The surface in question combines strands near the target's N-terminus with a helix end and loop near its C-terminus, mixing hydrophobic and charged side chains. It belongs to translation initiation factor 1A from Nanoarchaeales, and our binder is a nanobody.

Target: MKLKIVTVKIGDERVELAIPEEDEVIGIVEQALGWAHYRVKCFDGVERICRVPRPRRWTKDKFRFNVAEGNYVLVKPWPNSKDKGDIIYKYDRKQVEALKKLGYLEEEF

Starting nanobody: QVQLQESGGGLVQAGGSLRLSCVASGRISSSTFMVWFRQAPGKERKFVAAIRNEVEAYAESVKGRFTISRDNAKNTVHLQMNSLKPEDTAVYYCHSGRNMIGLDYWGKGTQVTVSS

A model of the two together, with the target as the first chain:
């Protein structure tokens, strides 16, 4: 899984974050469903049941997202099930501010 | 309807510099994204840099070497490209839109060729 990381300069501050590719969408976690599954309201207007995928080998704790309700996340929808997806990135507070300034959190796109 | 025209490309030796320009026809505010993309032959189009409301974003492959800037008085966006590498060889496209994805208009681009 390959993330598109950019550096955003806001004044004198720099924030690194993942931005969506064409087959990816930002969403807000509405509900934890258990077993690393979440209902996510995505900004393309689709509500998805999303999972946090496990690596084949669990070798680094930082790859396990501590996802909670209200978090902003990057979702990769499943190719064969458009109402499901993988959570591939979690945004922290500064990254959410960068997303807002980049226009990713506006309605319709 | 905004129209965009890229210029400033050319042939340059590795380690050299070029300055690309993108001139827009009317109806561009500082709140609109101006985005540079590039596409090498046989490759997917890749994000390079963007600017909106004094916010700049850069791909990792160009961070520290390229600088995007905007001249609002001239409706122009520039891409200053320093320390050019052969891997930077591509057609560079300027785009505008509400975000950095799903842009509605693509110009003809300007060719940048970096020889070793």

All structures and mutation effects here are computed, not measured. Residues are numbered sequentially along each chain. Each design mutates the reference, the best nanobody so far, beginning with one that cannot be placed reliably on the target.

Problem: Does F33Y/R52S/E56D/A57N improve predicted binding over the reference?

Solution: No, predicted binding declines. CDR1 gains a hydroxyl, while CDR2 loses a positive charge, shortens an acid and gains an amide. With no dependable placement, contacts cannot explain why.

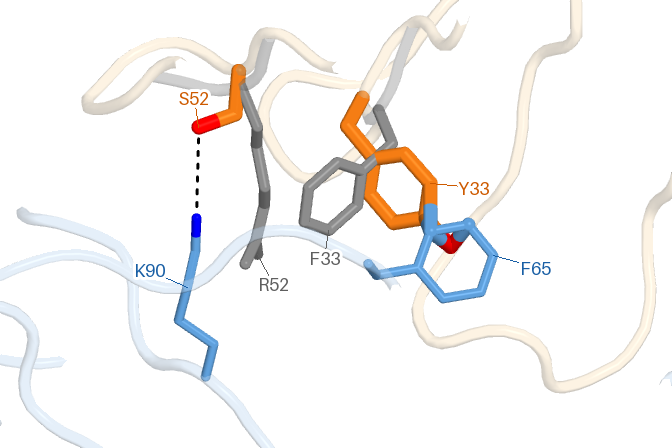
F33Y and R52S, superposed, with target Phe65 and Lys90; old side chains are gray, new ones orange and target residues blue. Only one of the repeated predictions is pictured each time, with dashes for its possible hydrogen bonds; the text counts only contacts that most of the models share.

Problem: Is the E56P design expected to bind more or less avidly?

Solution: Less avidly. Proline removes a charge and a backbone hydrogen-bond donor from CDR2. Either might matter, but the binding geometry is unresolved.

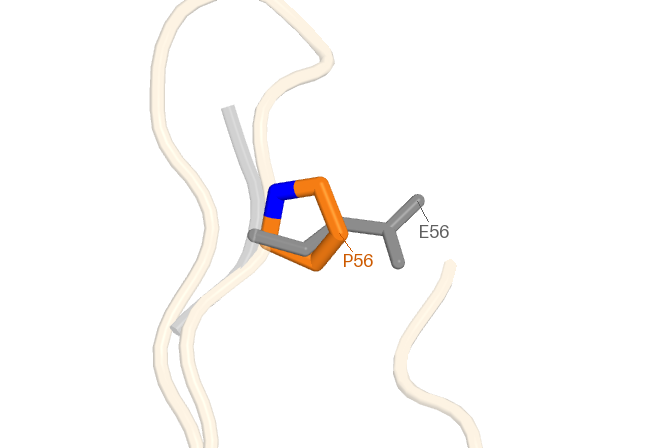
E56P, superposed, with no target residue near enough to draw.

Problem: Is F33Y/Y58V/R98M/I101V an upgrade?

Solution: No, a predicted downgrade. Alongside the CDR1 hydroxyl, CDR2 loses an aromatic ring, and CDR3 loses a charge and a methyl group. No single mutation can be blamed.

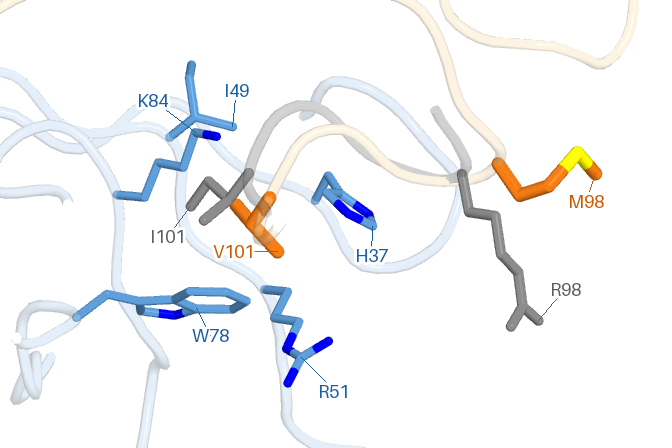
I101V and R98M, superposed, with target His37, Ile49, Arg51, Trp78 and Lys84.

Problem: True or false: R98L strengthens predicted binding.

Solution: False; predicted binding weakens. A hydrophobic side chain replaces a charged one in CDR3, with no trustworthy interface to interpret.

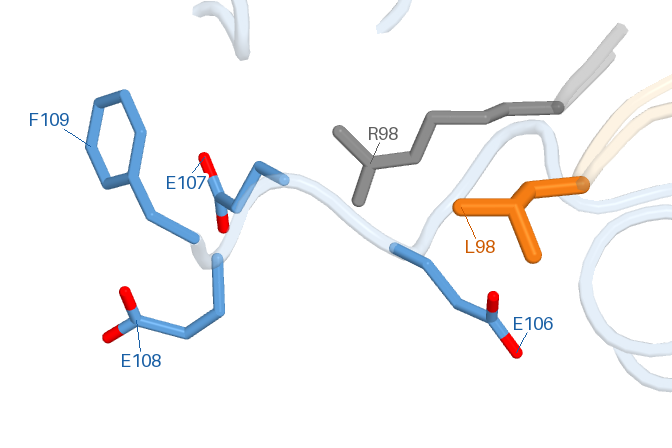
R98L with target Glu106, Glu107, Glu108 and Phe109.

Problem: Does E54D/V55T/N99G/I101V improve modelled binding?

Solution: No, it declines. CDR2 receives a shorter acid and a hydroxyl, and two CDR3 side chains shrink. Their effects cannot be separated here.

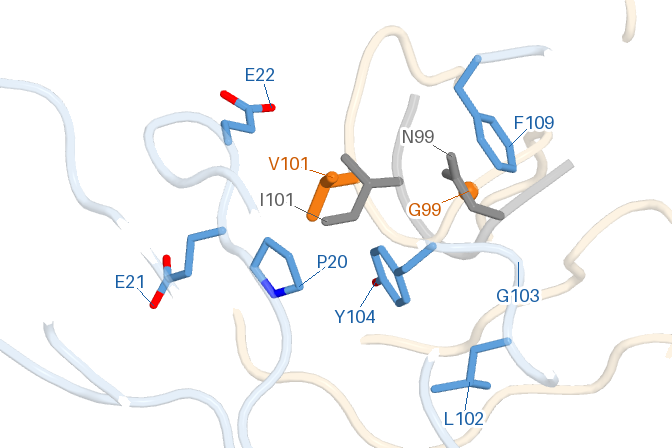
I101V and N99G with target residues including Glu22, Leu102 and Tyr104.

Problem: Should we expect F33Y alone to bind more or less avidly?

Solution: Less avidly, by prediction. Only a hydroxyl is added, so this CDR1 position may prefer a nonpolar side chain, though no reliable contacts confirm it.

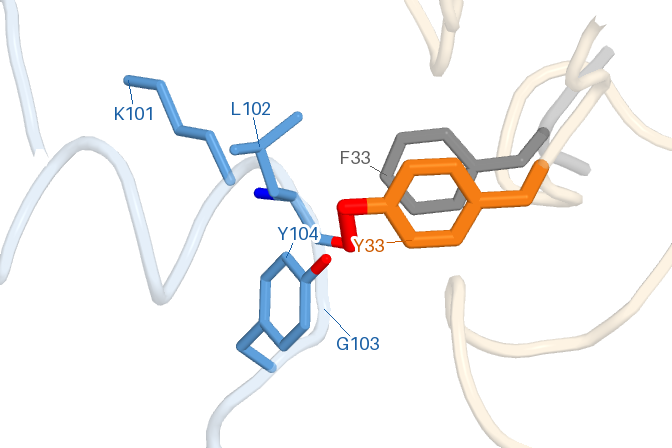
F33Y with target Lys101, Leu102, Gly103 and Tyr104.

Problem: Is E56D an upgrade?

Solution: No, a computed downgrade. The CDR2 charge survives on a shorter side chain. Since proline also fares worse, reach or backbone preference may matter here.

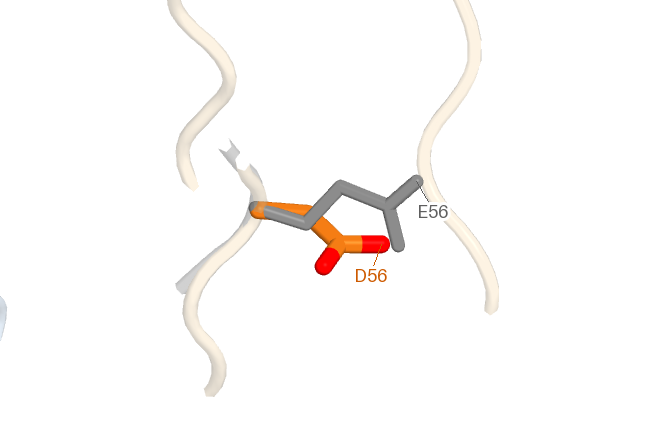
E56D, superposed, with no target residue within drawing range.

Problem: True or false: I101T strengthens predicted binding.

Solution: False; it is essentially unchanged. This still unplaced nanobody tolerates a smaller, more polar CDR3 residue, but the mutation is not kept.

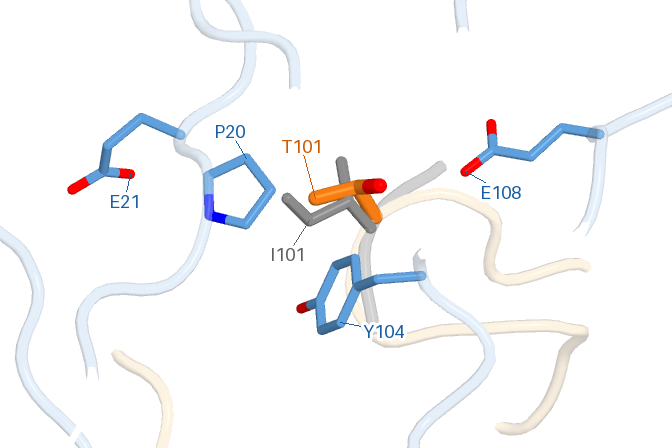
I101T with target Pro20, Glu21, Tyr104 and Glu108.

Problem: Does F33Y/E56L/R98L/I101E improve computed binding?

Solution: No, it declines. CDR2 loses an acid and CDR3 becomes more negative. F33Y and R98L each hurt alone, so they may contribute.

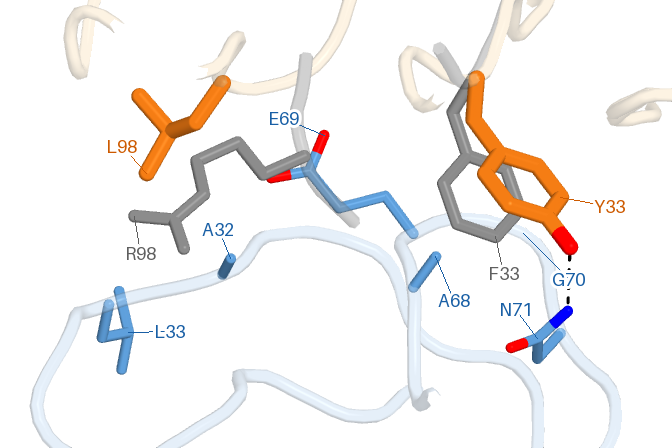
F33Y and R98L, superposed, with target residues including Leu33, Glu69 and Asn71.

Problem: Is R52L/E56K/A57G/Y58D predicted to bind more or less avidly?

Solution: Less avidly. These mutations rearrange CDR2's charges, remove its aromatic ring and probably loosen its backbone. The complex is too uncertain to say which matters.

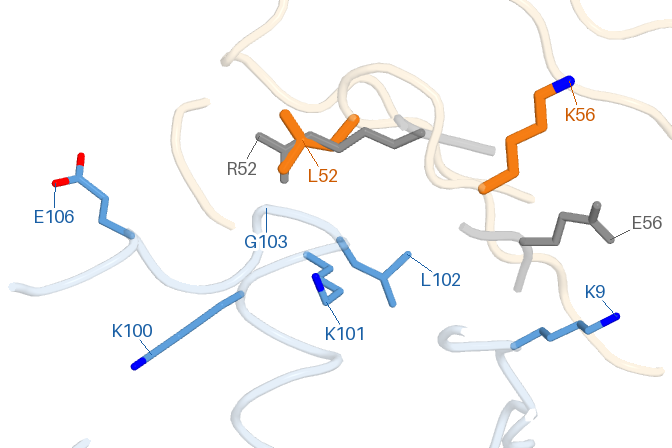
R52L and E56K with target residues including Lys9, Lys101 and Glu106.

Problem: Is R98S an upgrade?

Solution: No, more of a predicted sidegrade, and it is not kept. Serine is tolerated where leucine is not, suggesting that polarity matters more than charge at this CDR3 position.

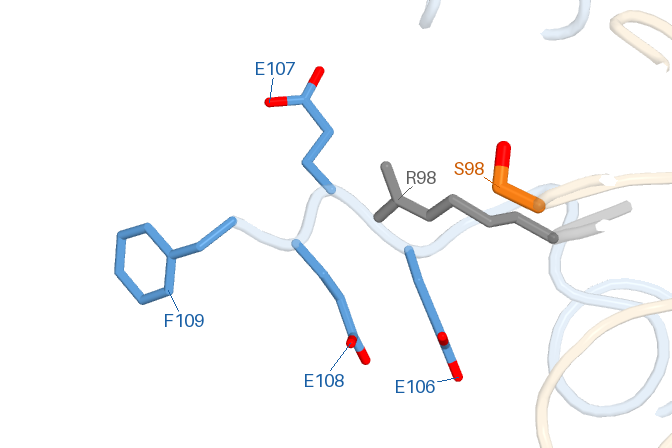
R98S with target Glu106, Glu107, Glu108 and Phe109.

Problem: True or false: Y58Q strengthens modelled binding.

Solution: False; it weakens. A flexible amide replaces CDR2's aromatic ring, with no firm contacts to explain the cost. The starting nanobody remains the reference.

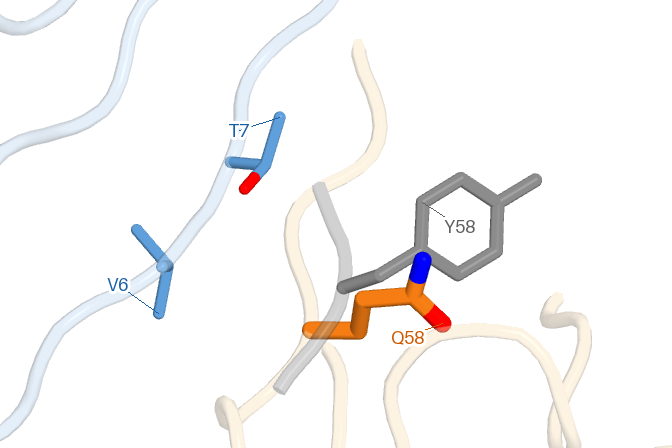
Y58Q with target Val6 and Thr7.

Problem: Does G102N improve predicted binding?

Solution: Yes, greatly, and this design becomes the reference. The nanobody now has a well-defined placement, with its CDR3 Asn102 resting against target Glu108. That contact seems small for such a gain; replacing flexible glycine may also steady the loop.

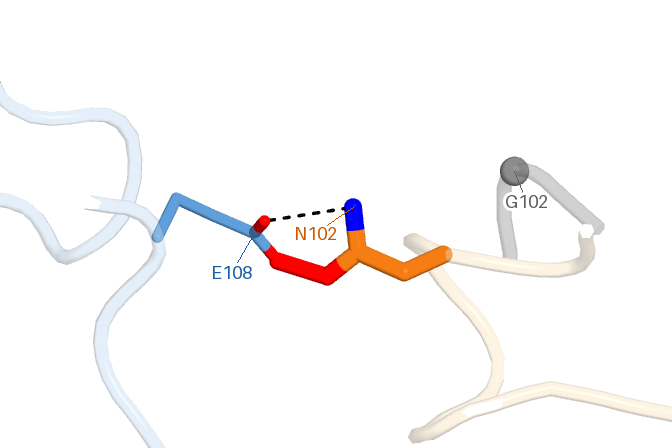
G102N, superposed, with target Glu108.

Problem: Is the R52S design expected to bind more or less avidly than this reference?

Solution: More avidly, so R52S joins G102N in the reference. In CDR2, Arg52 hydrogen-bonds to the backbone of target Lys100 and Lys101, lies against target Leu102 and Gly103, and forms a salt bridge with target Glu106. Ser52 makes no lasting contact.

Other residues adjust. Binder Glu54 and Arg98 gain salt bridges to target Lys101 and Glu106, respectively. Binder Val55 shifts from target Leu102 to Val8, and binder Asn99 loses its hydrogen bond to the target's Gly103 backbone. The new charge pairs may outweigh the losses.

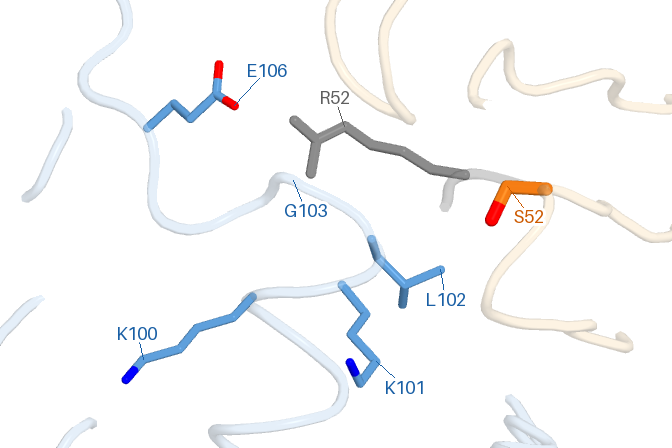
R52S with target Lys100, Lys101, Leu102, Gly103 and Glu106.

Problem: Is Y58L/N99G/M100R/I101V an upgrade?

Solution: No, a large predicted downgrade, and the placement becomes unreliable. In the reference, CDR2's Tyr58 pairs backbones with target Thr7. In CDR3, Asn99 contacts target Gly103 and Glu106, Met100 bonds to the backbone of target Leu102 and nestles against it, and both Met100 and Ile101 meet target Tyr104. Arginine may suit this hydrophobic patch poorly, but M100R is not tested alone.

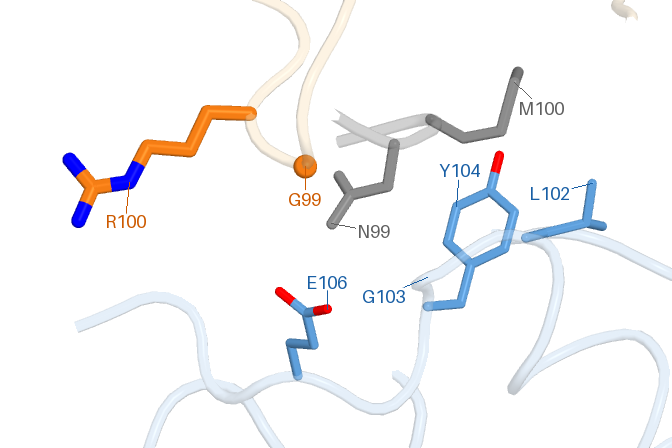
M100R and N99G, superposed, with target Leu102, Gly103, Tyr104 and Glu106.

Problem: True or false: N99G alone strengthens predicted binding.

Solution: False; it is essentially unchanged, and the reference stays. Binder Asn99 sits against target Gly103 and hydrogen-bonds to target Glu106, whereas glycine only grazes target Leu102 and Gly103. Binder Arg98 also loses its salt bridge to target Glu106, so these polar links appear dispensable.

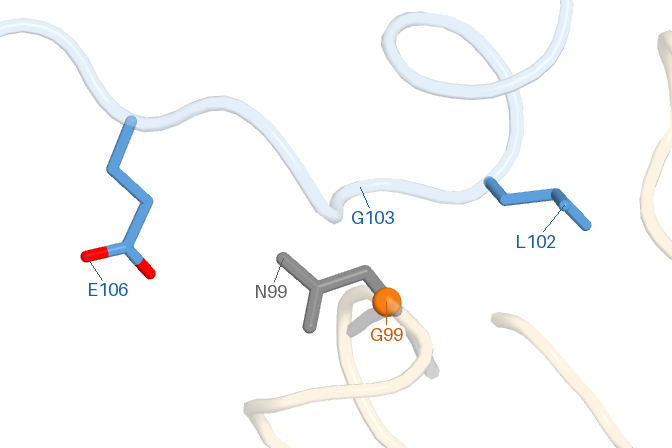
N99G with target Leu102, Gly103 and Glu106.

Problem: Does N99Q improve modelled binding?

Solution: No, it declines sharply. Binder Gln99 merely brushes target Gly103 and Glu106, and both the hydrogen bond and binder Arg98's salt bridge disappear. Glycine loses those harmlessly, so the likelier trouble is accommodating a longer side chain in CDR3.

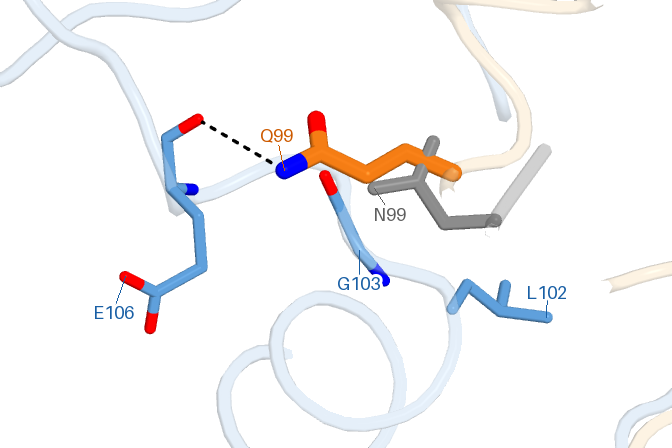
N99Q with target Leu102, Gly103 and Glu106.

Problem: Is the I101P design predicted to bind more or less avidly?

Solution: Far less avidly. Binder Ile101 leans on target Tyr104; with proline, the nanobody has no settled placement. Threonine's earlier neutrality, albeit in the starting nanobody, suggests that proline's backbone constraint on CDR3 matters beyond any lost hydrophobic contact.

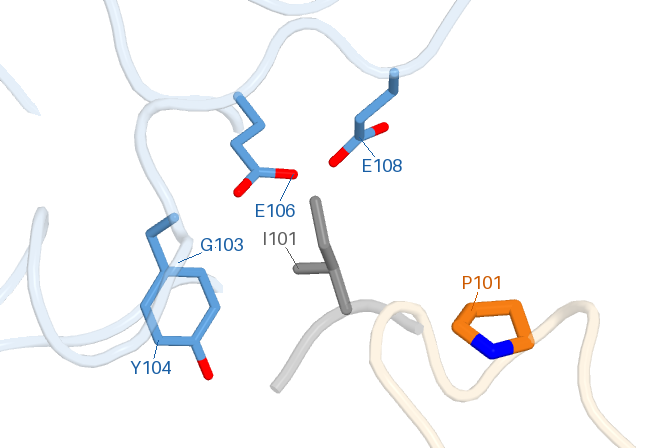
I101P, superposed, with target Gly103, Tyr104, Glu106 and Glu108.

Problem: Is F33V/S52R/N99G/D104Q an upgrade?

Solution: Yes, a predicted upgrade, and all four mutations are kept. Restored binder Arg52 again bonds to the backbone of target Lys100 and Lys101, touches target Leu102 and pairs with target Glu106. Binder Phe33 presses on target Leu102, which the smaller Val33 scarcely reaches. In CDR3, Gly99 gives up asparagine's hydrogen bond, and position 104 loses a negative charge while making no stable contact before or after.

Elsewhere, binder Phe47 meets target Ile19, binder Lys63 hydrogen-bonds to target Thr7, and binder Val55 returns from target Val8 to Leu102. The salt bridges from binder Glu54 and Arg98 vanish. Since removing Arg52 helps earlier, its value probably depends on its neighbors, and no mutation earns sole credit.

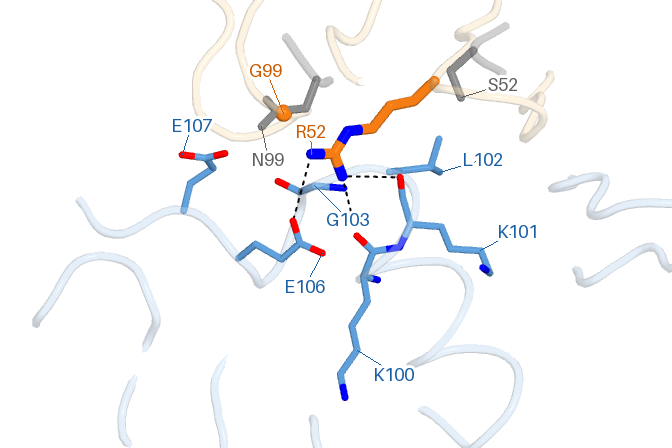
S52R and N99G with target residues including Lys100, Lys101, Leu102 and Glu106.

This design is the best overall. It differs from the start by F33V/N99G/G102N/D104Q and is predicted to bind far better, with a confidently modelled interface.

Final nanobody: QVQLQESGGGLVQAGGSLRLSCVASGRISSSTVMVWFRQAPGKERKFVAAIRNEVEAYAESVKGRFTISRDNAKNTVHLQMNSLKPEDTAVYYCHSGRGMINLQYWGKGTQVTVSS

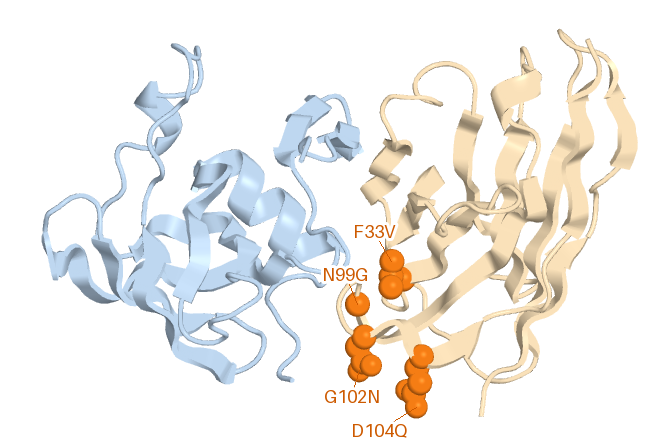
The final complex, with the target pale blue, the binder pale orange and side chains that differ from the start as orange spheres.

What does this target want from a binder? The predictions favor backbone pairing at two sites: binder Glu56 and Tyr58 with target strand residues Lys9 and Thr7, and binder Met100 with target Leu102 and Gly103. Nonpolar side chains surround those bonds. Binder Val55, Ala57 and Met100 gather around target Leu102, binder Met100 and Ile101 cover target Tyr104, and framework Phe47 covers target Val6 and Ile19. Positive side chains answer nearby acids, with binder Arg52 meeting target Glu106 and framework Lys63 meeting target Glu16, although serine can also serve at binder position 52.

Within the binder, the predictions most clearly favor asparagine over glycine at 102, along with a compact residue at 99 and, more tentatively, a nonpolar one at 33 and a polar one at 98. They disfavor glutamine at 99, proline at 101 and the tested replacements of Glu56 and Tyr58, though most of those designs lack a dependable structure. Charge at binder position 100 is suspect. Framework Glu44 also lies near target Glu22, a possible repulsion that remains untested.